The starting design was an antibody Fv that sat against helices and an adjoining loop of the UPF0147 protein Vdis_0933 from Thermoprotei. All structures and outcomes were computed, and none was measured experimentally.

Target sequence: MFLYLIINDCSAKRSFLVVKNMSSRQTPGLSRDETDERIKQALYYLTRVVQDMGIPRNIRRAASEAVRVLMDPNMSPGLKASTVISILDEALADPNMPLFSRVIFWQVISLLEQIKDSV

Starting design: VH: QVQLVQSGAEVKKPGSSVKVSCKASGYTFTDYAMNWVRQAPGQGLEYLGIIVPAYGGKNYNEKFKGRVTITADKSTSTAYMELSSLRSEDTAVYYCARDDEEDGSYSRPFGVWGQGTMVTVSS VL: DVVMTQSPLSLPVTLGQPASISCRSSQSLVNSYGNTLLYWFQQRPGQSPRRLIYQASNRASGVPDRFSGSGSGTDFTLKISRVEAEDVGVYYCMQSVYDPHTFGQGTKLEIK

Modelled complex:
């Protein structure tokens, strides 16, 4: 999947690990910077779904609601992850959901599961 | 007028479970997150977890993982907290507390509190 | 967990005099958006807690202006300019940057 390969390339493997490797090792799970990067990646993919008028309106609405949650400045990362996963899971129950958007939602869930498991 | 009304006091034996309810009124239940906090007699406040009723998102204090379950019933505007495998150390007043908005922005934690529910765990 | 440390734990104050309560966090309370997520709560005897201050320095609705919050990063202060009889109770700081939310131990304010 093209988007799947981009996610792996765009993960902060090179820049993030070099800069943060020494200070973030003591936290169980993800550091704060790693968590922020996962949220940024999720926002990138969901925003593309919101903007793609070829995707059904109910799926674009689910993506838009998820973006709003991820942008909330007062919500903790764990709550953001849990809430967005719930939104996307509900949308994934639609049998008419296009395969491309389904793959995107699964990728976003995978990113956010890493936050949920680390907090 | 916003109100959070909790269920009445309970006396429980060790090893049992308790389920505390928090009935919300005076606002749209799905617009705000609901928190649970407890206070042992003569002690400070301890956070249990949160639910976002609109979407069912939840987050728990890891200290209580596996023993606490927080749920919400949108049809009755009621949040629930269930604590299992009760111990004497779980004797406390349990509060629900809703987030609110102070300036029309995103929610702020613990703006509105329920009256508290005393749960006593004794043999 | 982020440790929140209050001092003093007991604060006897003469009526009409100022009071000051310190709260220190084990980590910075500035989140990724630049918001400082530090809160102060008051619990009067026999009552539920009540929010006094949100985001370090903003008074909640209905809180008298004799209450003020200040501080940044890891060091925070709640001040009462002139203590009144109704201010008796326990004061808690709380952070919401990290899961779980954590409270200070509380400061019991009493009138001498």
């Amino acid at each position: 999947m093209f988007l799947y390969l981009i996610i792996n390339d765009c993960s902060a493997k090179r820049s993030f690990l070099v800069v943060k490797n020494m200070s973030s090792r003591q936290t169980p799970g993800l550091s704060r910077d790693e968590t922020d990067e996962r949220i940024k990646q999720a926002l990138y993919y969901l925003t593309r779904v919101v903007q793609d008028m070829g995707i059904p309106r109910n799926i674009r609405r689910a993506a838009s609601e998820a973006v709003r949650v991820l942008m909330d400045p007062n919500m903790s990362p764990g709550l953001k992850a849990s809430t967005v996963i719930s939104i996307l899971d509900e949308a994934l129950a639609d049998p008419n959901m296009p395969l491309f958007s389904r793959v995107i939602f699964w990728q976003v869930i995978s990113l956010l599961e890493q936050i949920k498991d680390s907090v | 007028q916003v109100q959070l009304v909790q269920s009445g006091a309970e006396v429980k034996k060790p090893g049992s479970s308790v389920k505390v309810s928090c009935k919300a009124s005076g606002y749209t239940f799905t617009d705000y997150a609901m928190n649970w906090v407890r206070q042992a007699p003569g002690q400070g406040l301890e956070y249990l977890g949160i639910i976002v009723p609109a979407y069912g998102g939840k987050n728990y204090n890891e200290k209580f993982k596996g023993r606490v379950t927080i749920t919400a019933d949108k049809s009755t505007s009621t949040a629930y907290m269930e604590l299992s495998s009760l111990r004497s150390e779980d004797t406390a007043v349990y509060y629900c507390a809703r987030d609110d908005e102070e300036d029309g922005s995103y929610s702020r934690p613990f703006g509105v509190w329920g009256q508290g529910t005393m749960v006593t765990v004794s043999s | 967990d982020v440790v929140m440390t209050q001092s003093p734990l007991s604060l006897p104050v003469t009526l009409g005099q100022p009071a000051s309560i310190s709260c220190r966090s084990s980590q910075s309370l500035v989140n990724s958006y630049g918001n400082t997520l530090l809160y102060w709560f008051q619990q009067r005897p026999g009552q539920s807690p009540r929010r006094l201050i949100y985001q370090a320095s903003n008074r909640a609705s209905g809180v008298p202006d004799r209450f003020s919050g200040s501080g940044s990063g890891t060091d925070f202060t709640l001040k009462i300019s002139r203590v009144e009889a109704e201010d008796v109770g326990v004061y808690y700081c709380m952070q919401s940057v990290y899961d779980p939310h954590t409270f200070g131990q509380g400061t019991k304010l009493e009138i001498k």

With residues numbered sequentially along each chain, heavy-chain CDR-H2 covered the helical surface around target Leu79 and Thr83. CDR-H3 and light-chain CDR-L1 met the target loop at Pro73 and Asn74, while the light chain also hydrogen-bonded to target Arg32 and Asp36.

Trial 1 changed heavy-chain tyrosine 106 to glutamate, removing a ring that rested on target Pro73. Predicted affinity fell, and the starting design remained the running best. The variant could not be placed reliably, but a carboxylate is probably a poor substitute for an aromatic face against proline.

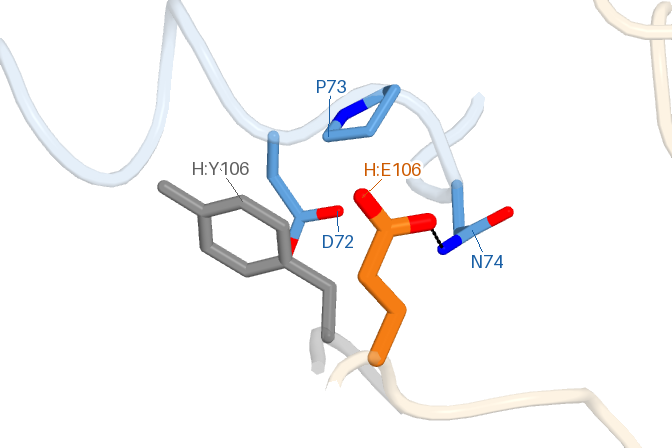
Heavy-chain tyrosine 106 (gray, old) to glutamate (orange, new), with target Asp72, Pro73 and Asn74 (blue). The close-ups each come from a single predicted structure, whose polar contacts are dashed; only those that persist from model to model count as bonds in the text.

Trial 2 combined heavy-chain glycine 57 to lysine with light-chain tyrosine 33 to aspartate and tyrosine 98 to arginine. The glycine grazed target Leu79, Ser82, Thr83 and Ser86, and light-chain Tyr98 hydrogen-bonded to target Arg32. Light-chain Tyr33 lay against target Met71, Asp72 and Pro73 and hydrogen-bonded to Lys80 and the Leu70 backbone. The combination was predicted to impair binding severely. No dependable pose emerged, and none of the new charges could be blamed individually.

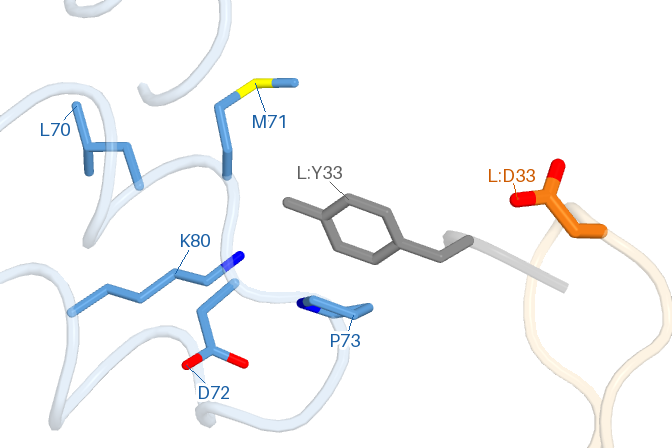
Light-chain tyrosine 33 to aspartate, overlaid on the earlier pose, with target Leu70 through Pro73 and Lys80.

Trial 3 changed only light-chain tyrosine 33 to tryptophan, at that same site beside target Met71 and Lys80. Predicted affinity decreased sharply. The geometry was uncertain, but the larger ring may not fit and lacks tyrosine's hydroxyl.

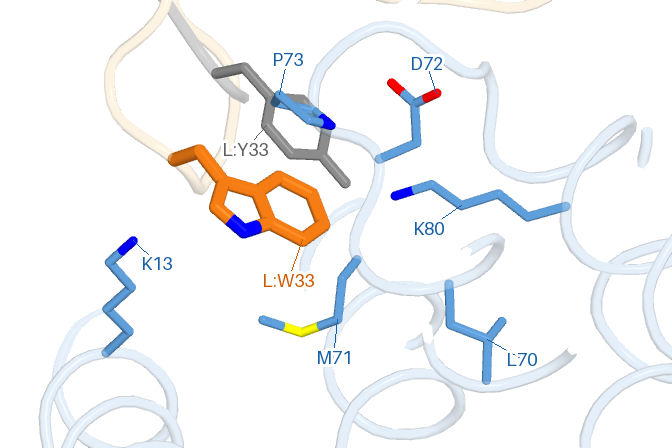
Light-chain tyrosine 33 to tryptophan, with target Lys13, Leu70 through Pro73 and Lys80.

Trial 4 mutated light-chain tyrosine 33 to lysine, replacing the same ring with a flexible cation. This variant was expected to be a much weaker binder. Its placement was unresolved, although lost ring packing and repulsion from target Lys80 were plausible causes.

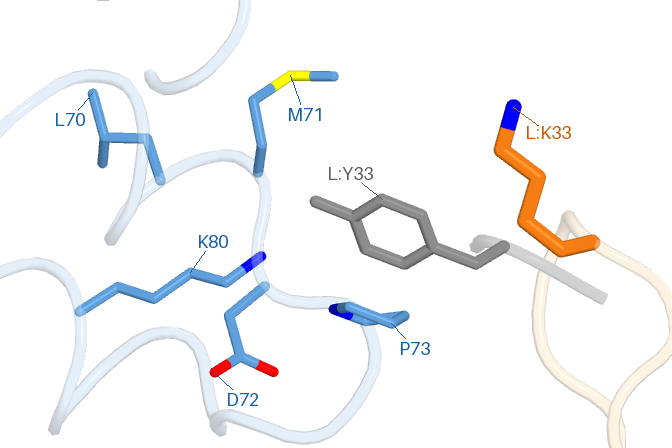
Light-chain tyrosine 33 to lysine, overlaid on the earlier pose, with target Leu70 through Pro73 and Lys80.

Trial 5 changed heavy-chain tyrosine 55 to phenylalanine and glycine 57 to tyrosine, plus light-chain tyrosine 33 to phenylalanine. Heavy-chain Tyr55 had contacted target Glu65, Thr83 and Ile87 and hydrogen-bonded to Arg68. Predicted affinity fell steeply, with no trustworthy pose. Removing either hydroxyl could have cost hydrogen bonds, and a ring replacing glycine could have crowded the target helix.

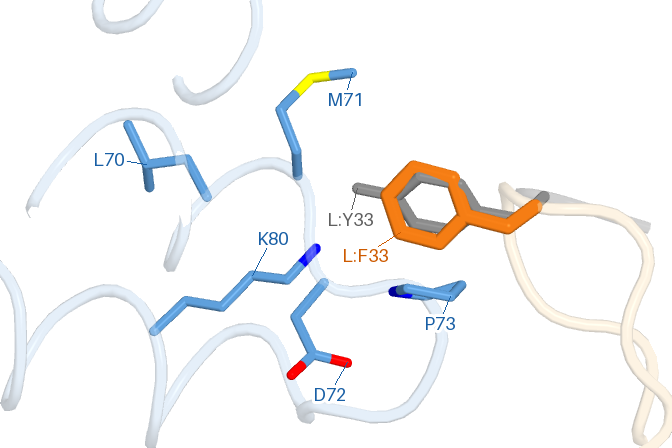
Light-chain tyrosine 33 to phenylalanine, overlaid on the earlier pose, with target Leu70 through Pro73 and Lys80.

Trial 6 changed heavy-chain glycine 56 to asparagine and arginine 108 to tyrosine, residues that only brushed target Ser86 and Asn74, respectively. Predicted affinity rose greatly, making this the running best. Heavy-chain Tyr108 now packed against target Asn74, and although Asn56 stayed marginal, its neighbor Tyr55 gained a backbone hydrogen bond to target Ser86. Fuller coverage of the target loop or a better-seated CDR-H2 could explain the gain.

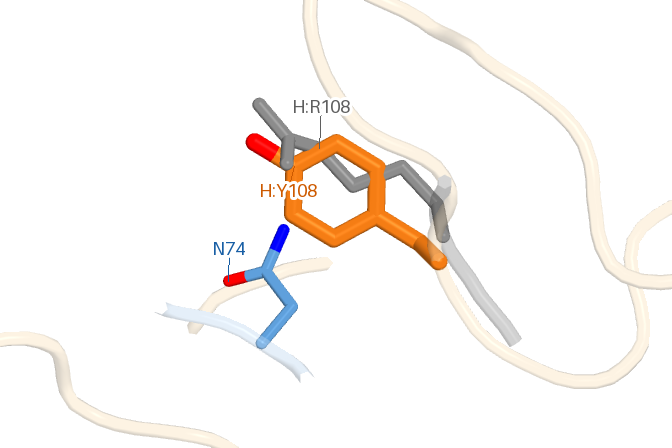
Heavy-chain arginine 108 to tyrosine, with target Asn74.

Trial 7 changed heavy-chain serine 105 to threonine and tyrosine 106 to glutamate, plus light-chain valine 30 to leucine. The serine had no persistent contact, the tyrosine covered target Asp72 and Pro73, and the valine's backbone bonded to target Arg32. The set was predicted to impair binding. The threonine stayed free and the leucine kept the backbone bond. Heavy-chain Glu106 still reached target Pro73 but lay near Asp72, suggesting charge repulsion, consistent with trial 1.

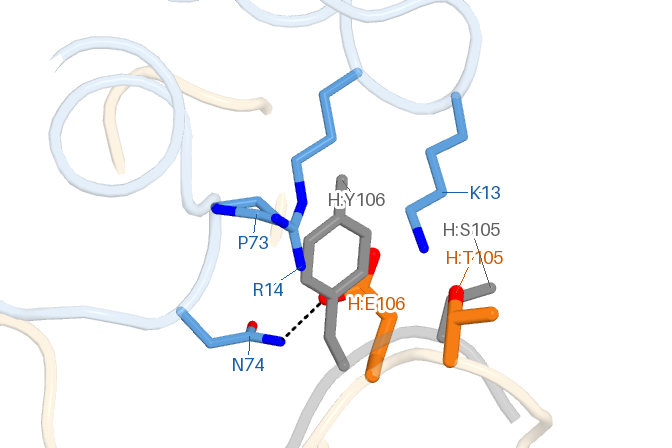
Heavy-chain tyrosine 106 to glutamate and serine 105 to threonine, with the old binder overlaid on the new pose near target Lys13, Arg14, Pro73 and Asn74.

Trial 8 combined heavy-chain asparagine 59 to glycine and tyrosine 106 to histidine with light-chain valine 97 to isoleucine. On the target, the asparagine touched Leu79, the tyrosine covered Asp72 and Pro73, and the valine skimmed Ser76 and Pro77. A large decrease in predicted affinity followed. Without a reliable model, reduced packing at the heavy-chain sites remained only a possible explanation.

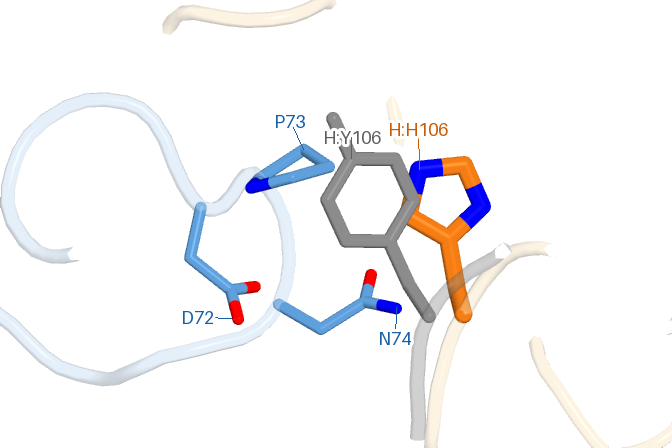
Heavy-chain tyrosine 106 to histidine, overlaid on the earlier pose, with target Asp72, Pro73 and Asn74.

Trial 9 changed light-chain valine 30 to leucine, asparagine 35 to valine and valine 97 to alanine. The first bonded through its backbone to target Arg32, the second grazed Pro73 and Asn74, and the third grazed Ser76 and Pro77. Predicted affinity increased, and all three mutations joined the running best. Light-chain Val35 packed against target Pro73, a nonpolar match that may have helped. The backbone of light-chain Ala97 bonded to target Arg32 while the new leucine only brushed it, an arrangement that did not persist in later models.

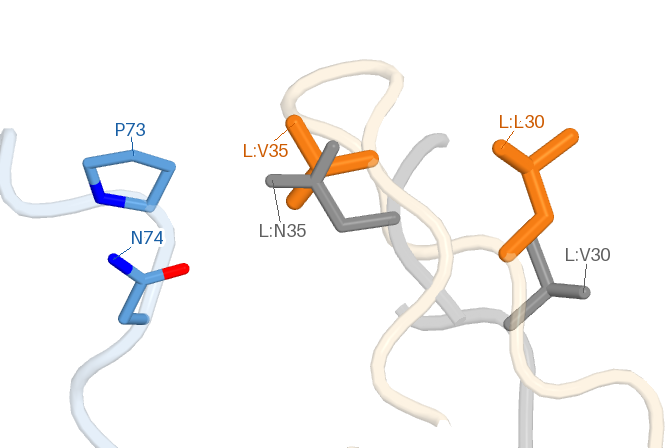
Light-chain asparagine 35 to valine and valine 30 to leucine, with target Pro73 and Asn74.

Trial 10 mutated heavy-chain alanine 54 to lysine, at a position without lasting target contact. The mutation was predicted to improve binding and was carried forward. The lysine made no stable contact either, so the contacts did not explain the gain.

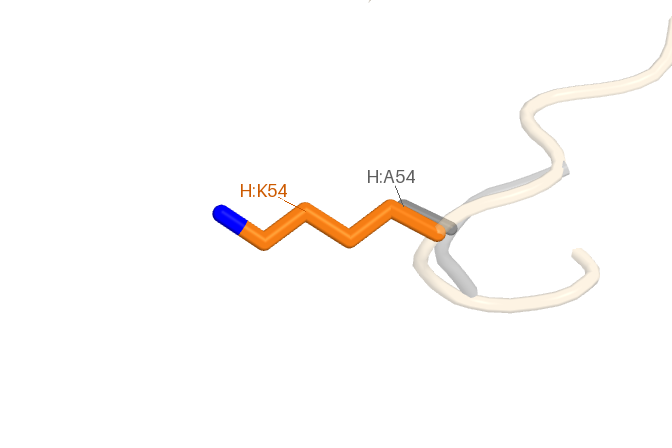
Heavy-chain alanine 54 to lysine, with no target residue near enough to draw.

Trial 11 changed light-chain tyrosine 98 to leucine, where the tyrosine both lay against and hydrogen-bonded to target Arg32. Predicted affinity was essentially unchanged, and the running best kept tyrosine. Leucine preserved the packing without the hydrogen bond, suggesting that this bond contributed little.

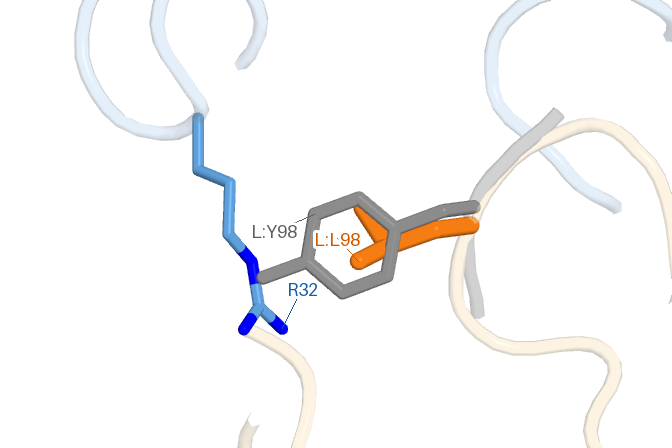
Light-chain tyrosine 98 to leucine, with target Arg32.

Trial 12 combined heavy-chain tyrosine 55 to valine with light-chain leucine 30 to arginine and aspartate 99 to glycine. On the target, the tyrosine engaged Glu65, Thr83, Ser86 and Ile87, the leucine's backbone bonded to Arg32, and the aspartate bonded to Ser76 and the Gly78 backbone. The result was expected to be a far weaker binder. In its altered pose, the valine merely skimmed the helix, the arginine found no steady partner, and the glycine grazed target Pro73 and Asn74. Losing anchors on both chains probably let the antibody shift.

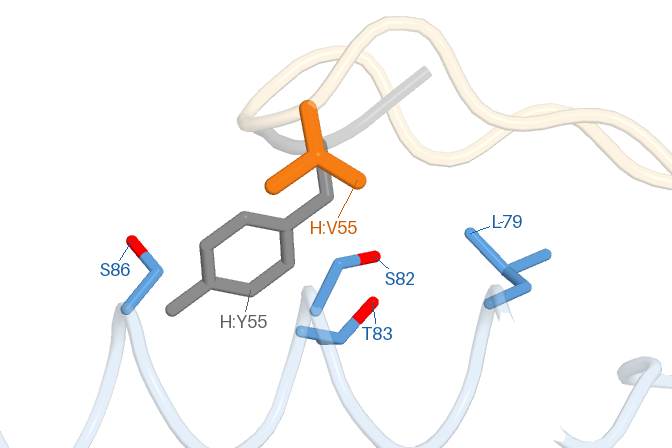
Heavy-chain tyrosine 55 to valine, with the old binder overlaid on the new pose near target Leu79, Ser82, Thr83 and Ser86.

Trial 13 changed heavy-chain tyrosine 106 to arginine and light-chain leucine 37 to valine. The tyrosine lay over target Asp72 and Pro73, and the leucine lightly touched Pro73 and Asn74. Predicted affinity decreased. The valine kept those light contacts, but the arginine packed only against target Pro73, and heavy-chain Ser107 lost its backbone bond to target Asn74. The ring's shape may matter more here than an opposite charge near target Asp72.

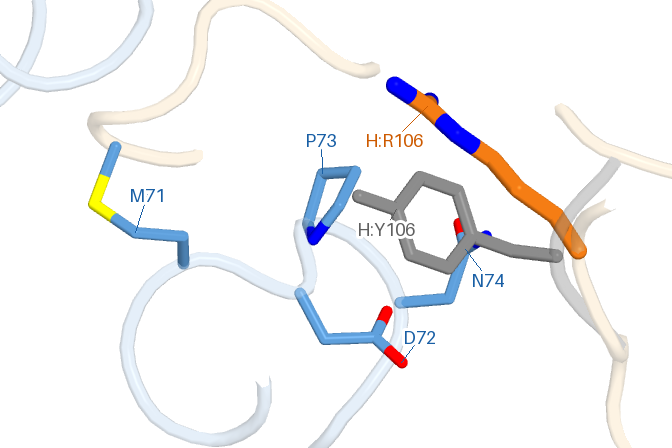
Heavy-chain tyrosine 106 to arginine, with target Met71 through Asn74.

Trial 14 changed heavy-chain isoleucine 50 to phenylalanine and glycine 57 to glutamine, plus light-chain glutamine 55 to leucine. The isoleucine rested on target Leu79, the glycine skirted the same helix, and the original glutamine hydrogen-bonded to target Asn74. These mutations were predicted to impair binding greatly. No clear pose was obtained, but crowding near target Leu79 or loss of the polar bond may have been responsible.

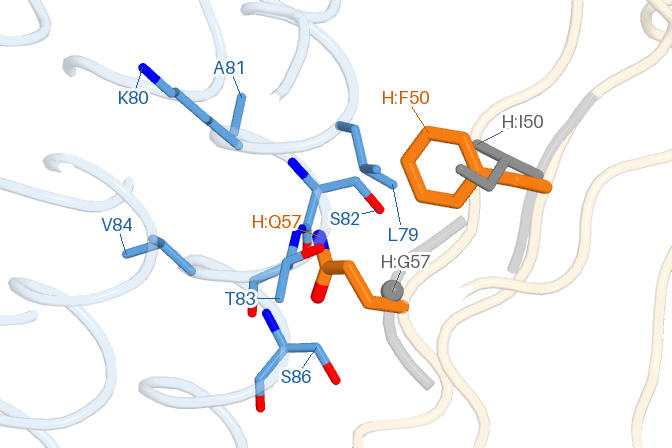
Heavy-chain glycine 57 to glutamine and isoleucine 50 to phenylalanine, overlaid on the earlier pose, with target Leu79 through Val84 and Ser86.

The best design overall came from trial 10, carrying heavy-chain Lys54, Asn56 and Tyr108 and light-chain Leu30, Val35 and Ala97. Its interface was modelled with confidence, and its predicted affinity was far above that of the start.

Final design: VH: QVQLVQSGAEVKKPGSSVKVSCKASGYTFTDYAMNWVRQAPGQGLEYLGIIVPKYNGKNYNEKFKGRVTITADKSTSTAYMELSSLRSEDTAVYYCARDDEEDGSYSYPFGVWGQGTMVTVSS VL: DVVMTQSPLSLPVTLGQPASISCRSSQSLLNSYGVTLLYWFQQRPGQSPRRLIYQASNRASGVPDRFSGSGSGTDFTLKISRVEAEDVGVYYCMQSAYDPHTFGQGTKLEIK

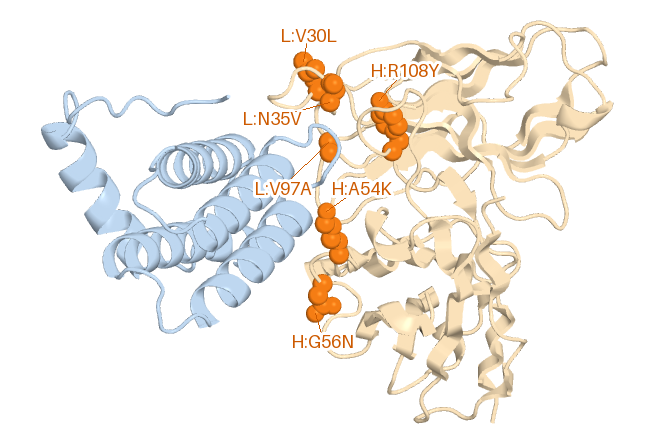
The final complex, with the target pale blue, the binder pale orange and side chains differing from the start as orange spheres.

The predictions favored surrounding the target's Asp72 to Asn74 loop with uncharged packing groups: heavy-chain Tyr106 and Tyr108 and light-chain Tyr33 and Val35, although Tyr108 and Val35 were introduced only alongside other mutations. At light-chain position 33, even tryptophan could not replace tyrosine. On the target helix from Gly78 to Ile87, the favored designs kept nonpolar heavy-chain Ile50 and Val52, aromatic Tyr55, compact Gly57 and neutral Asn59, with light-chain Asp99 hydrogen-bonding at the helix's start. Target Arg32 accepted either tyrosine or leucine at light-chain position 98, and heavy-chain Lys54 was favored without steady contact. The predictions argued against charge at heavy-chain position 106, replacement of light-chain Tyr33 and, on evidence from combined mutations only, bulk at heavy-chain position 57 or trimming of heavy-chain Tyr55 and light-chain Asp99.